# An antibody Fv against ribosomal protein bS18

The surface this binder covers is a mix of short helical stretches and loops. One segment presents leucines, an alanine and a proline, along with backbone groups available for hydrogen bonding, and around it lie tyrosines and both acidic and basic side chains. It belongs to the bacterial small ribosomal subunit protein bS18.

Target sequence: MAIKRPARRRVCYYCENKKEPDYKNYEELRQFMTDRARIKSRRQTGLCNKHQKRLALQIKRARQLALLPYVVV

Starting Fv: VH: EVQLVESGGGLVQPGGSLRLSCAASGFTFYDYNMHWVRQAPGKGLEWVASIVPIIGKTSYADSVKGRFTISADTSKNTAYLQMNSLRAEDTAVYYCARHTYSGFDYWGQGTLVTVSS VL: DIQMTQSPSSLSASVGDRVTITCRASQSTLLMVAWYQQKPGKAPKLLIYSVSTLHSGVPSRFSGSRSGTDFTLTISSLQPEDFATYYCQQSYGLAATFGQGTKVEIK

The two are predicted to dock like this:
Amino acid sequence: MAIKRPARRRVCYYCENKKEPDYKNYEELRQFMTDRARIKSRRQTGLCNKHQKRLALQIKRARQLALLPYVVV
Amino acid sequence: EVQLVESGGGLVQPGGSLRLSCAASGFTFYDYNMHWVRQAPGKGLEWVASIVPIIGKTSYADSVKGRFTISADTSKNTAYLQMNSLRAEDTAVYYCARHTYSGFDYWGQGTLVTVSS
Amino acid sequence: DIQMTQSPSSLSASVGDRVTITCRASQSTLLMVAWYQQKPGKAPKLLIYSVSTLHSGVPSRFSGSRSGTDFTLTISSLQPEDFATYYCQQSYGLAATFGQGTKVEIK
């Protein structure tokens, strides 16, 4: 299926799917990280401000548990 | 002083079972992820299994899925590896290792498991 | 599954030589890459984590780098205590994979 790639999504992934960011589901969080392990910006993620902040906290927890990487320089 | 001590290795016949223990001291066991890594004689390192005690999540190498079970008893600061349906290719020194964001920073000295008729 | 292809399998070098060991990951992804040193009869020791960060107490002659899916361990001036086997490791969540190892021998 061809996927259109807008610069900014109007509908937040977590709002649309009625989900919350969760470090225990770290595989799902990966889609919001760059290949150098930076957290993508809101422009890149299309998430609402609430979920962007929650995503960042959950990624931080996942990093502390060694489930996701820290930024690679 | 951080220490990890493996025990429970030995000689076992194919199809048999063993339970390995990894006794930890010098750190808050519950806060760290634990791994088992094995090394066959003259061979390289092979990751076997891991556990995250805080969330109860486990993971296994394909070579041991369905046969091995990792667990942890936080009251005893001990990780376990239950090995069932053992095969000759499971012969190795088994290390336990502590995992942080900084990699596998402490390892035990290993316990030898020999699977032979 | 992500594979780590490590090369060379062995090398001979003299004290003072620059030594380079390479691992190639089978996929370009969020890899936590570490390097370990192992001497005969001993458990491995962590040298480098997160691609390029030296573990506490590791001499500065060790360095790590990345280019795409290629990861490199460099020893800038080999010392007598550096003759050992070296392993790269990637981890992805809870799973980990080691390279096949590189034995560094004295020439």
């Amino acid at each position: 299926m061809a996927i259109k790639r807008p610069a900014r999504r109007r509908v937040c992934y977590y709002c649309e799917n009625k989900k919350e960011p969760d470090y225990k589901n770290y595989e799902e969080l990966r889609q919001f990280m760059t290949d150098r392990a930076r957290i993508k910006s809101r422009r890149q993620t299309g998430l609402c401000n609430k979920h962007q902040k929650r995503l960042a906290l959950q990624i931080k927890r996942a990093r502390q548990l060694a489930l996701l990487p820290y930024v690679v320089v | 002083e951080v220490q990890l001590v493996e025990s429970g290795g030995g000689l076992v016949q194919p199809g048999g079972s063993l339970r390995l223990s990894c006794a930890a001291s010098g750190f808050t066991f519950y806060d760290y992820n634990m791994h088992w890594v094995r090394q066959a004689p003259g061979k390289g390192l092979e990751w076997v299994a891991s556990i995250v005690p805080i969330i109860g999540k486990t993971s296994y190498a394909d070579s041991v899925k369905g046969r091995f079970t990792i667990s942890a008893d936080t009251s005893k600061n001990t990780a376990y590896l239950q090995m069932n349906s053992l095969r000759a290719e499971d012969t190795a020194v088994y290390y336990c290792a502590r995992h942080t964001y900084s990699g596998f920073d402490y390892w035990g000295q290993g316990t030898l498991v020999t699977v032979s008729s | 599954d992500i594979q780590m292809t490590q090369s060379p399998s062995s090398l001979s070098a003299s004290v003072g030589d620059r030594v380079t060991i390479t691992c190639r990951a089978s996929q370009s992804t969020l890899l936590m890459v570490a390097w370990y040193q192992q001497k005969p009869g001993k458990a491995p020791k962590l040298l480098i984590y997160s691609v390029s960060t030296l573990h506490s107490g590791v001499p500065s002659r060790f360095s790590g780098s990345r280019s795409g899916t290629d990861f490199t361990l460099t020893i800038s001036s080999l010392q007598p205590e550096d003759f050992a086997t070296y392993y790269c490791q990637q981890s992805y969540g809870l799973a980990a994979t080691f390279g096949q190892g590189t034995k560094v021998e004295i020439k």

All structures and binding effects here are computed rather than measured, and may be mistaken. Numbering is sequential along each chain and follows no antibody scheme. Binder residues are marked heavy or light, and unmarked residues belong to the target.

At the start, heavy Asn33 and heavy Lys57 hydrogen-bond to the backbone of Leu65 and Lys24, respectively. Heavy Ile55 rests against Tyr23 and Lys24, while CDR-H3 meets Ala66 and Tyr70. The light chain covers Leu67 to Pro69 and the region from Arg30 to Ala37. Each variant is built on, and compared with, the best design so far, called the template.

## Light M32R

Light M32R, in CDR-L1, is neither favored nor disfavored by the calculation. The methionine lies against Leu68 and Pro69, whereas the arginine meets Tyr70 in a shifted pose. Heavy Asp31 gains a salt bridge to Arg61, but heavy Lys57 loses its hydrogen bond and heavy His99 leaves Ala66. Gains and losses seem to cancel, and the template stays.

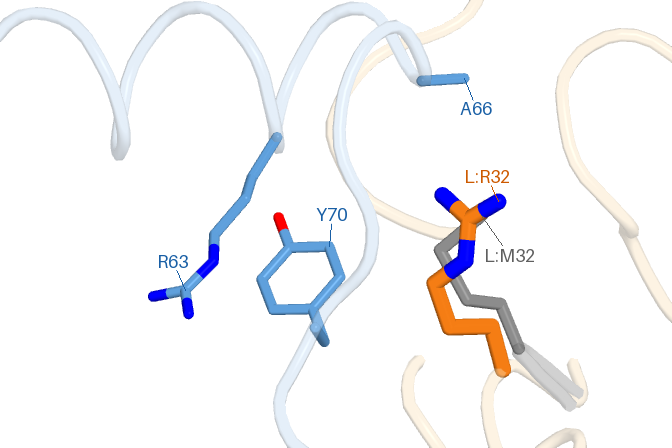
Light M32R near Arg63, Ala66 and Tyr70, with the old binder laid onto the new pose, the old side chain gray, the new one orange and target residues blue. These views use one predicted model apiece and draw its polar contacts as dashes; the description keeps to bonds found in a majority of the models.

## Heavy I55Q

The calculation disfavors heavy I55Q. In the template, this CDR-H2 isoleucine packs against Tyr23 and Lys24; with glutamine, the binder cannot be placed reliably. A polar amide is plausibly a poorer partner for an aromatic ring and the hydrocarbon stem of a lysine.

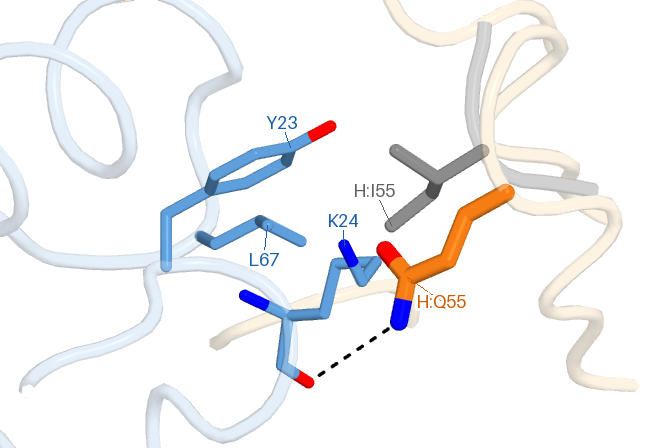
Heavy I55Q with target Tyr23, Lys24 and Leu67.

## Light L94I

Light L94I makes little difference to the calculation and is not kept. The CDR-L3 leucine sits against Leu67, while isoleucine only grazes that residue and Tyr26. Moving the branch toward the backbone preserves the hydrophobic character, and the looser fit appears tolerable.

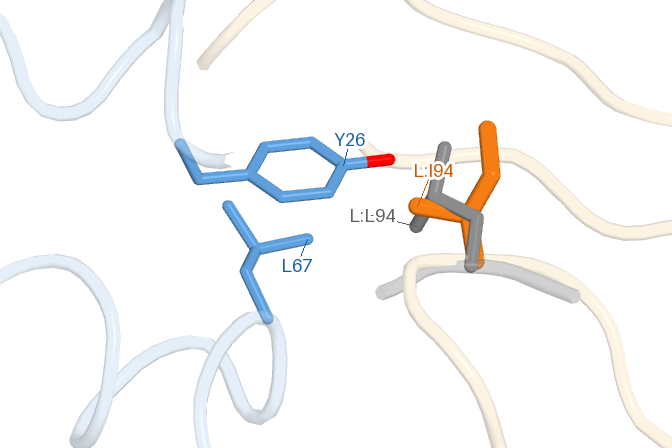
Light L94I beside target Tyr26 and Leu67.

## Heavy Y101F + light L30E + light L94F

Together, heavy Y101F + light L30E + light L94F are disfavored. The original residues touch Tyr70, the Arg30 to Ala37 region with Pro69, and Leu67, respectively, and the variant has no dependable pose for comparison. The glutamate could bring negative charge near Asp35, but the lost hydroxyl or the bulkier ring in CDR-L3 might also contribute.

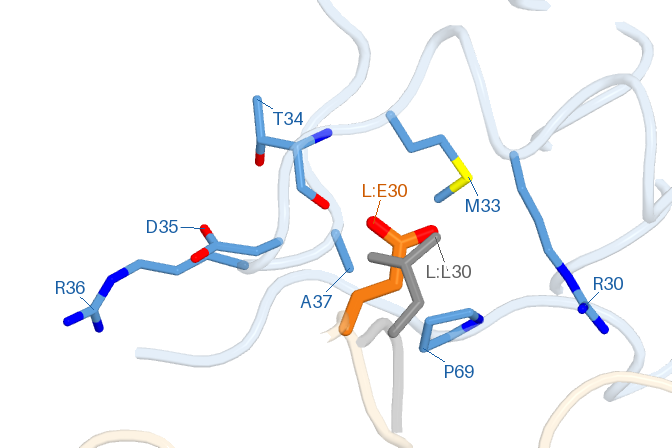
Light L30E laid onto the template's pose, near target Arg30, Met33, Asp35, Ala37 and Pro69.

## Light Y92L

With light Y92L, the calculation shows no preference, so the template is unchanged. The CDR-L3 tyrosine both packs against Arg30 and hydrogen-bonds to it. Leucine keeps only the packing, and heavy Lys57 also loses its bond to the Lys24 backbone. Neither hydrogen bond seems essential here.

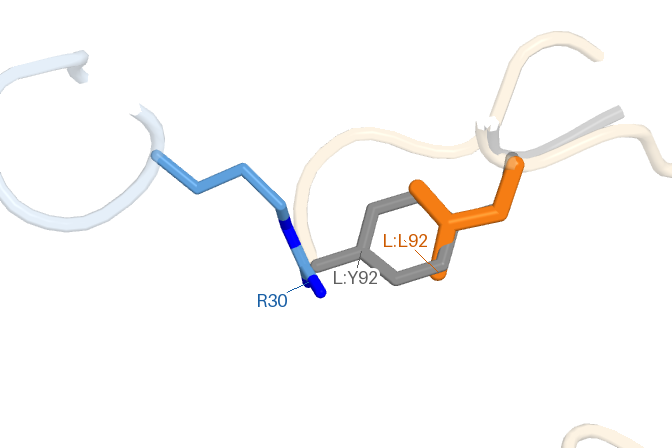
Light Y92L next to target Arg30.

## Heavy I55M + heavy Y101P + light M32E

The combination heavy I55M + heavy Y101P + light M32E is disfavored by the calculation. It alters the residues that meet Tyr23 and Lys24, Tyr70, and Leu68 and Pro69, and no trustworthy pose emerges. A carboxylate facing leucine and proline may be costly, as may losing the isoleucine's shape, but these effects cannot be separated.

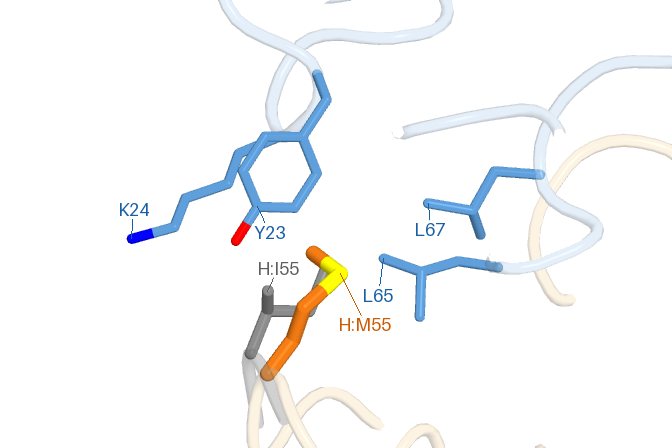
Heavy I55M with target Tyr23, Lys24, Leu65 and Leu67.

## Heavy N33L + heavy K57L + light L30N

Heavy N33L + heavy K57L + light L30N comes out about level with the template and is not adopted. Both heavy mutations remove hydrogen bonds to the target backbone: heavy Leu33 packs against Leu67 instead, and heavy Leu57 just brushes Lys24 and Tyr26. Light Asn30 holds no lasting contact, and light Tyr92 lets go of Arg30. New hydrophobic contacts, including heavy Val52 with Leu65 and light Leu31 with Val72, may compensate.

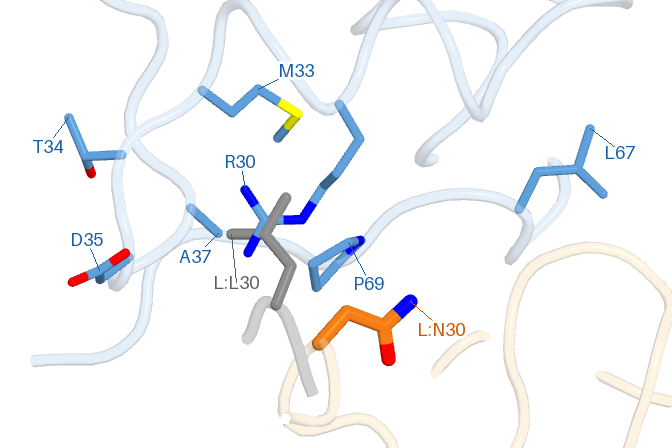
Light L30N near target Arg30, Met33, Asp35, Ala37 and Pro69.

## Heavy N33Q

Heavy N33Q is strongly favored by the calculation and becomes the template. The CDR-H1 asparagine hydrogen-bonds to the backbone of Leu65. Glutamine, longer by a methylene, bonds to the backbone of both Leu65 and Ala66 and also packs against Ala66. Elsewhere, light Met32 gains contact with Ala66, and light Leu94 with Tyr26.

The extra reach probably positions the amide better along this segment. Even a run of hydrophobic residues has a polar backbone, which benefits from hydrogen-bond partners when a binder displaces water.

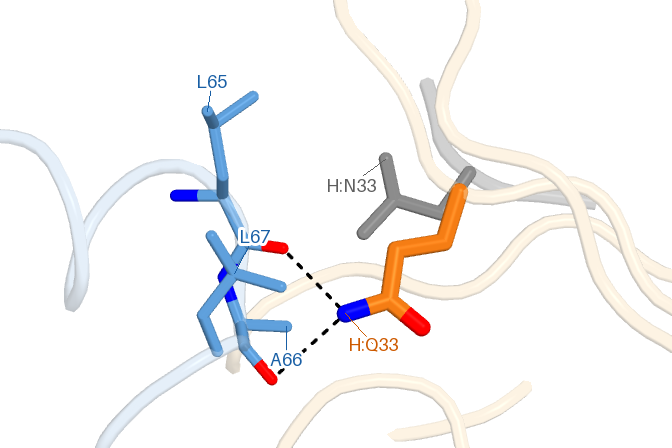
Heavy N33Q with target Leu65, Ala66 and Leu67.

## Light T29V + light Y92E + light G93D

The calculation strongly disfavors light T29V + light Y92E + light G93D. In the template, light Tyr92 lies against Tyr26, Glu27, Arg30 and Leu68, and glutamate retains none of this. Light Gly93 has a main-chain hydrogen bond with Leu67; aspartate bonds to Tyr26 instead and sits close to the negative Glu27. Light Val29 loses the threonine's faint contact with Arg30 and Asp35.

Light Leu30 also leaves Arg30 and Ala37. Lost packing and charge repulsion probably outweigh gains such as light Leu31 reaching Pro69 and Val72, though no single mutation can be blamed.

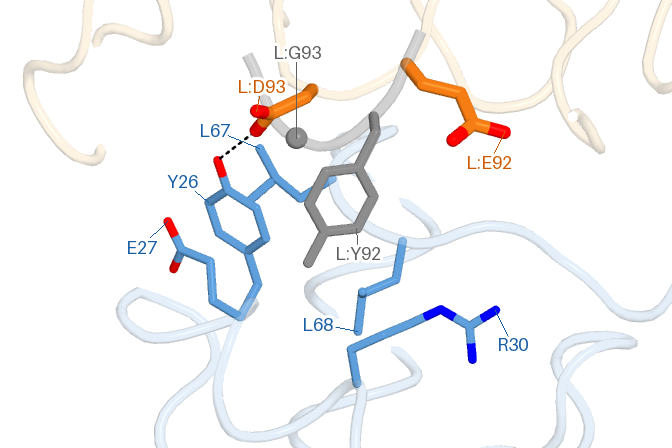
Light Y92E + light G93D among target Tyr26, Glu27, Arg30, Leu67 and Leu68.

## Light Y92R

On its own, light Y92R is disfavored. The ring's packing gives way to a positive charge close to Arg30, which suggests repulsion. The disturbance extends further, as light Gly93 loses its main-chain bond with Leu67 and light Leu30 comes away from Ala37.

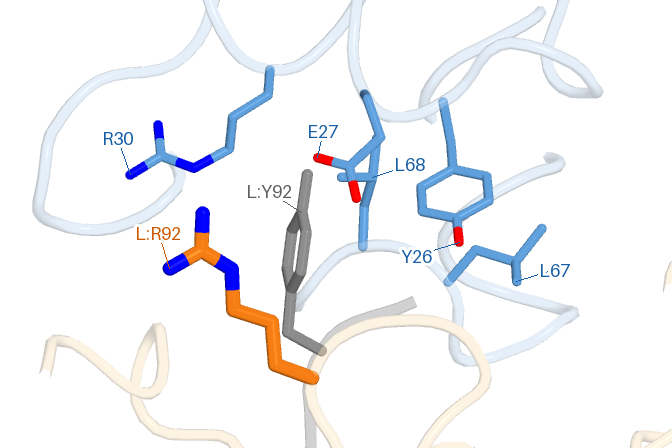
Light Y92R with target Tyr26, Glu27, Arg30, Leu67 and Leu68.

## Heavy Y32Q + light T29D + light L30N

Heavy Y32Q + light T29D + light L30N is disfavored by the calculation. Heavy position 32 has no stable contact before or after, and light position 29 stays at the fringe of Arg30 and Asp35. The clearest change is that light Asn30 gives up the leucine's packing against Arg30, Ala37 and Pro69. That may matter, but light L30N also occurs in an earlier, neutral combination, so any cost seems to depend on context.

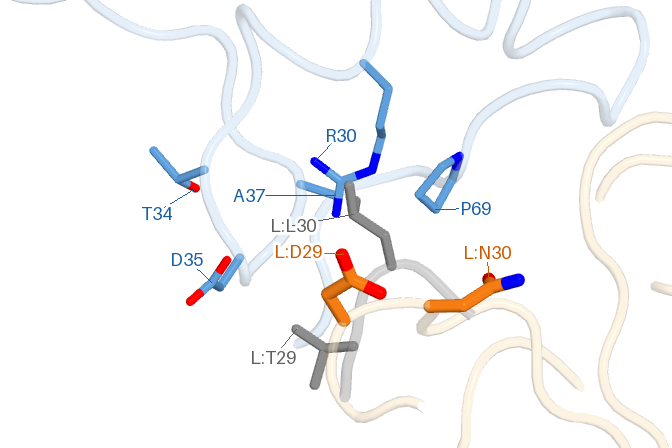
Light L30N + light T29D near target Arg30, Asp35, Ala37 and Pro69.

## Heavy D31N + heavy I54E + heavy Y101P

The calculation favors heavy D31N + heavy I54E + heavy Y101P, and all three join heavy N33Q in the template. In CDR-H2, heavy Glu54 keeps the isoleucine's contact with Leu65 and adds a hydrogen bond to Tyr23. In CDR-H3, heavy Pro101 still meets Tyr70 and now also Gln64. Heavy Asn31, like the aspartate, only skims Leu65.

Glutamate offers methylenes for packing and a tip that accepts hydrogen bonds, while proline may stiffen its loop. Either could help, but the credit belongs to the set, particularly as heavy Y101P also appears in a disfavored combination.

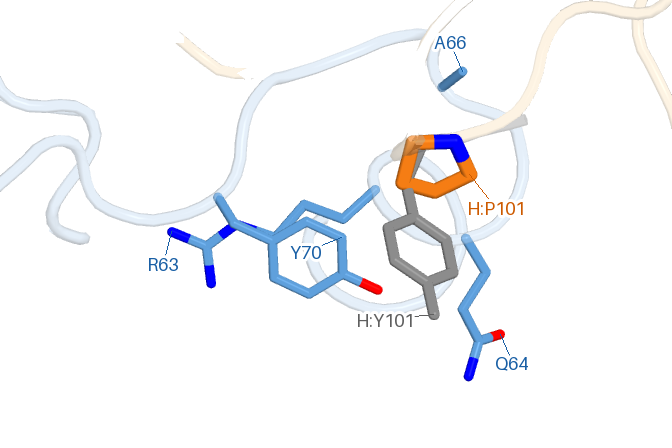
Heavy Y101P with target Arg63, Gln64, Ala66 and Tyr70.

## Light Y92R on the updated template

Made on this template, light Y92R is again disfavored. Packing against Tyr26, Arg30 and Leu68 is exchanged for like charges close together at Arg30. The bond between light Gly93 and Leu67 disappears, and light Leu30 loses Asp35 and Ala37. The recurrence points to a local mismatch that the heavy-chain changes do not relieve.

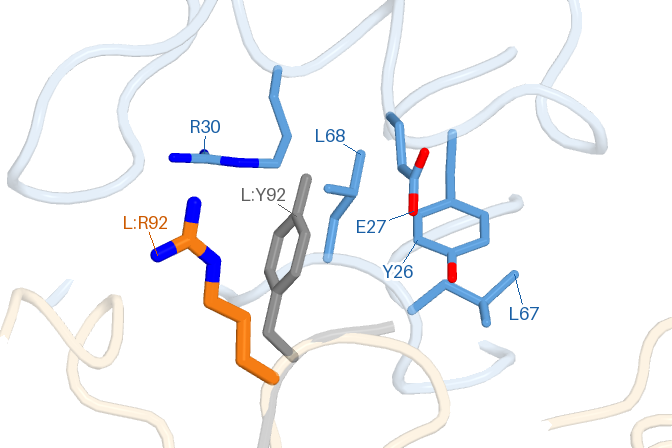
Light Y92R amid target Tyr26, Glu27, Arg30, Leu67 and Leu68.

## Light T53S

The calculation is indifferent to light T53S, and the threonine stays. Neither side chain makes persistent contact from this CDR-L2 position, so removing a methyl group presumably goes unnoticed at the interface.

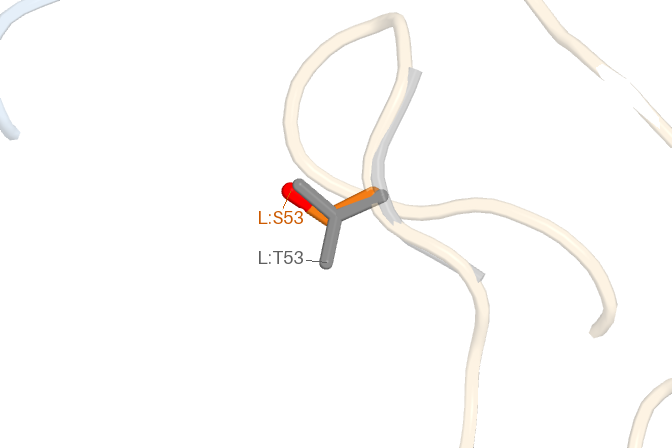
Light T53S, with no target residue near enough to draw.

## Heavy N31M

Heavy N31M is disfavored relative to the template. Both side chains only graze Leu65, so the local contacts do not explain the result. Farther away, heavy Lys57 loses its bond to the Lys24 backbone, and light Leu94 loses Tyr26 and Leu67, hinting at an indirect effect on how the Fv sits.

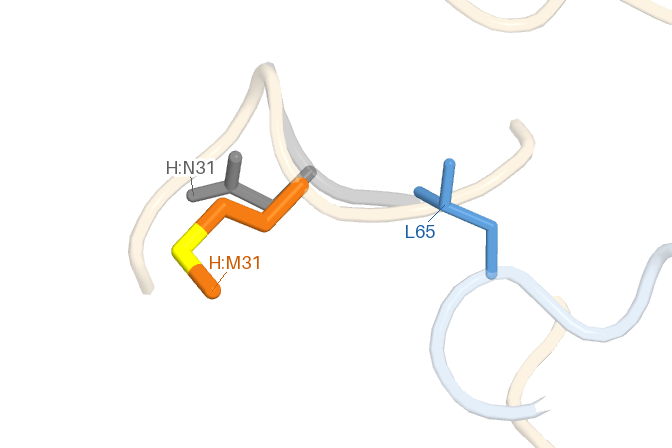
Heavy N31M beside target Leu65.

## Heavy Y32Q

Taken alone, heavy Y32Q is neither favored nor disfavored and is not carried forward. This CDR-H1 position has no steady hold on the target with either residue. Its neutrality suggests that light T29D + light L30N account for the earlier loss in its company, although the template has since changed.

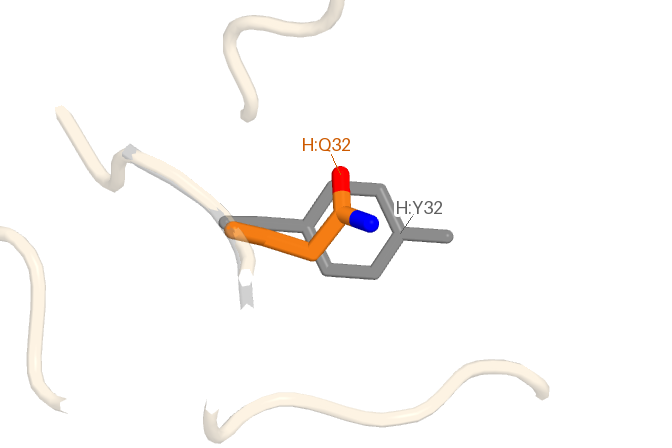
Heavy Y32Q, with no target residue within drawing range.

## Heavy I55A + heavy T100M + light M32L

Heavy I55A + heavy T100M + light M32L is strongly disfavored by the calculation. Its pose is too uncertain to reveal new contacts. Alanine removes most of the side chain that meets Tyr23 and Lys24, methionine adds bulk near Ala66, and leucine changes the shape facing Leu68 and Pro69. The result fits the other replacements of heavy Ile55, without isolating that cause.

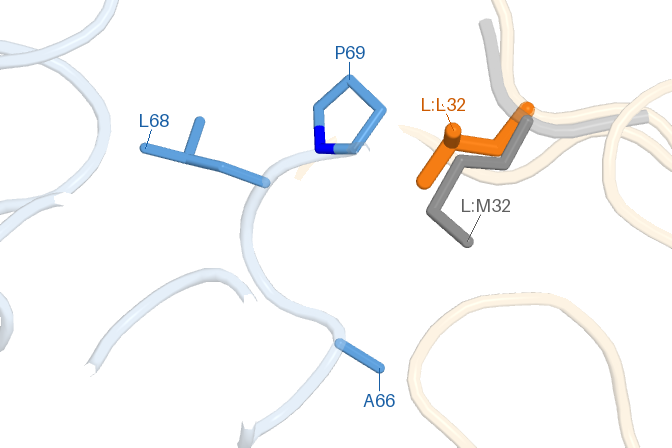
Light M32L laid onto the template's pose, with target Ala66, Leu68 and Pro69.

## Light Y92T

Light Y92T leaves the calculated outcome essentially unchanged, and the tyrosine is retained. Threonine scarcely reaches Arg30 and gives up Tyr26 and Leu68, while light Leu30 loses Asp35 and light Leu94 loses Tyr26. Since this much packing is dispensable, the trouble with arginine here more likely lies in its charge or the lost main-chain bond next door.

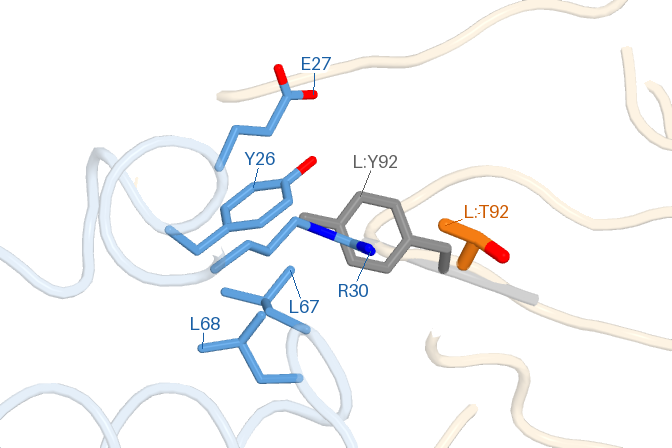
Light Y92T with target Tyr26, Glu27, Arg30, Leu67 and Leu68.

## The resulting design

The best design carries heavy D31N + heavy N33Q + heavy I54E + heavy Y101P, with the light chain unchanged. The calculation strongly favors it over the start, and its interface is predicted with moderate confidence.

Final Fv: VH: EVQLVESGGGLVQPGGSLRLSCAASGFTFYNYQMHWVRQAPGKGLEWVASIVPEIGKTSYADSVKGRFTISADTSKNTAYLQMNSLRAEDTAVYYCARHTPSGFDYWGQGTLVTVSS VL: DIQMTQSPSSLSASVGDRVTITCRASQSTLLMVAWYQQKPGKAPKLLIYSVSTLHSGVPSRFSGSRSGTDFTLTISSLQPEDFATYYCQQSYGLAATFGQGTKVEIK

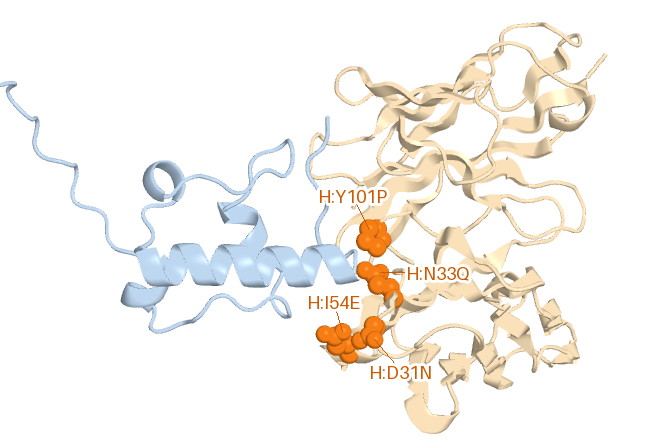
The whole final complex, with the target pale blue, the binder pale orange and side chains that differ from the start as orange spheres.

## What this target wants from a binder

The predictions most clearly favor glutamine at heavy position 33, an amide long enough to reach the backbone of Leu65 and Ala66. They also favor keeping the hydrophobic heavy Ile55 against Tyr23 and Lys24, since every variant replacing it is disfavored. Heavy Asn31, heavy Glu54 and heavy Pro101 are favored as a group, adding a hydrogen bond to Tyr23 and packing against Gln64.

In the modelled interface, light Leu30, light Met32 and light Leu94 supply nonpolar contact around Leu67 to Pro69, although each is replaced in some neutral variant, and light Gly93 bonds to the Leu67 backbone. At light position 92, the predictions favor an uncharged side chain, with tyrosine, leucine and threonine all tolerated.

The calculation argues against positive charge at light position 92 beside Arg30, glutamine at heavy position 55 and methionine at heavy position 31. On the weaker evidence of combined mutations, it also disfavors acidic residues in CDR-L1 and CDR-L3, where they would face Glu27, Asp35 or the target's hydrophobic segment.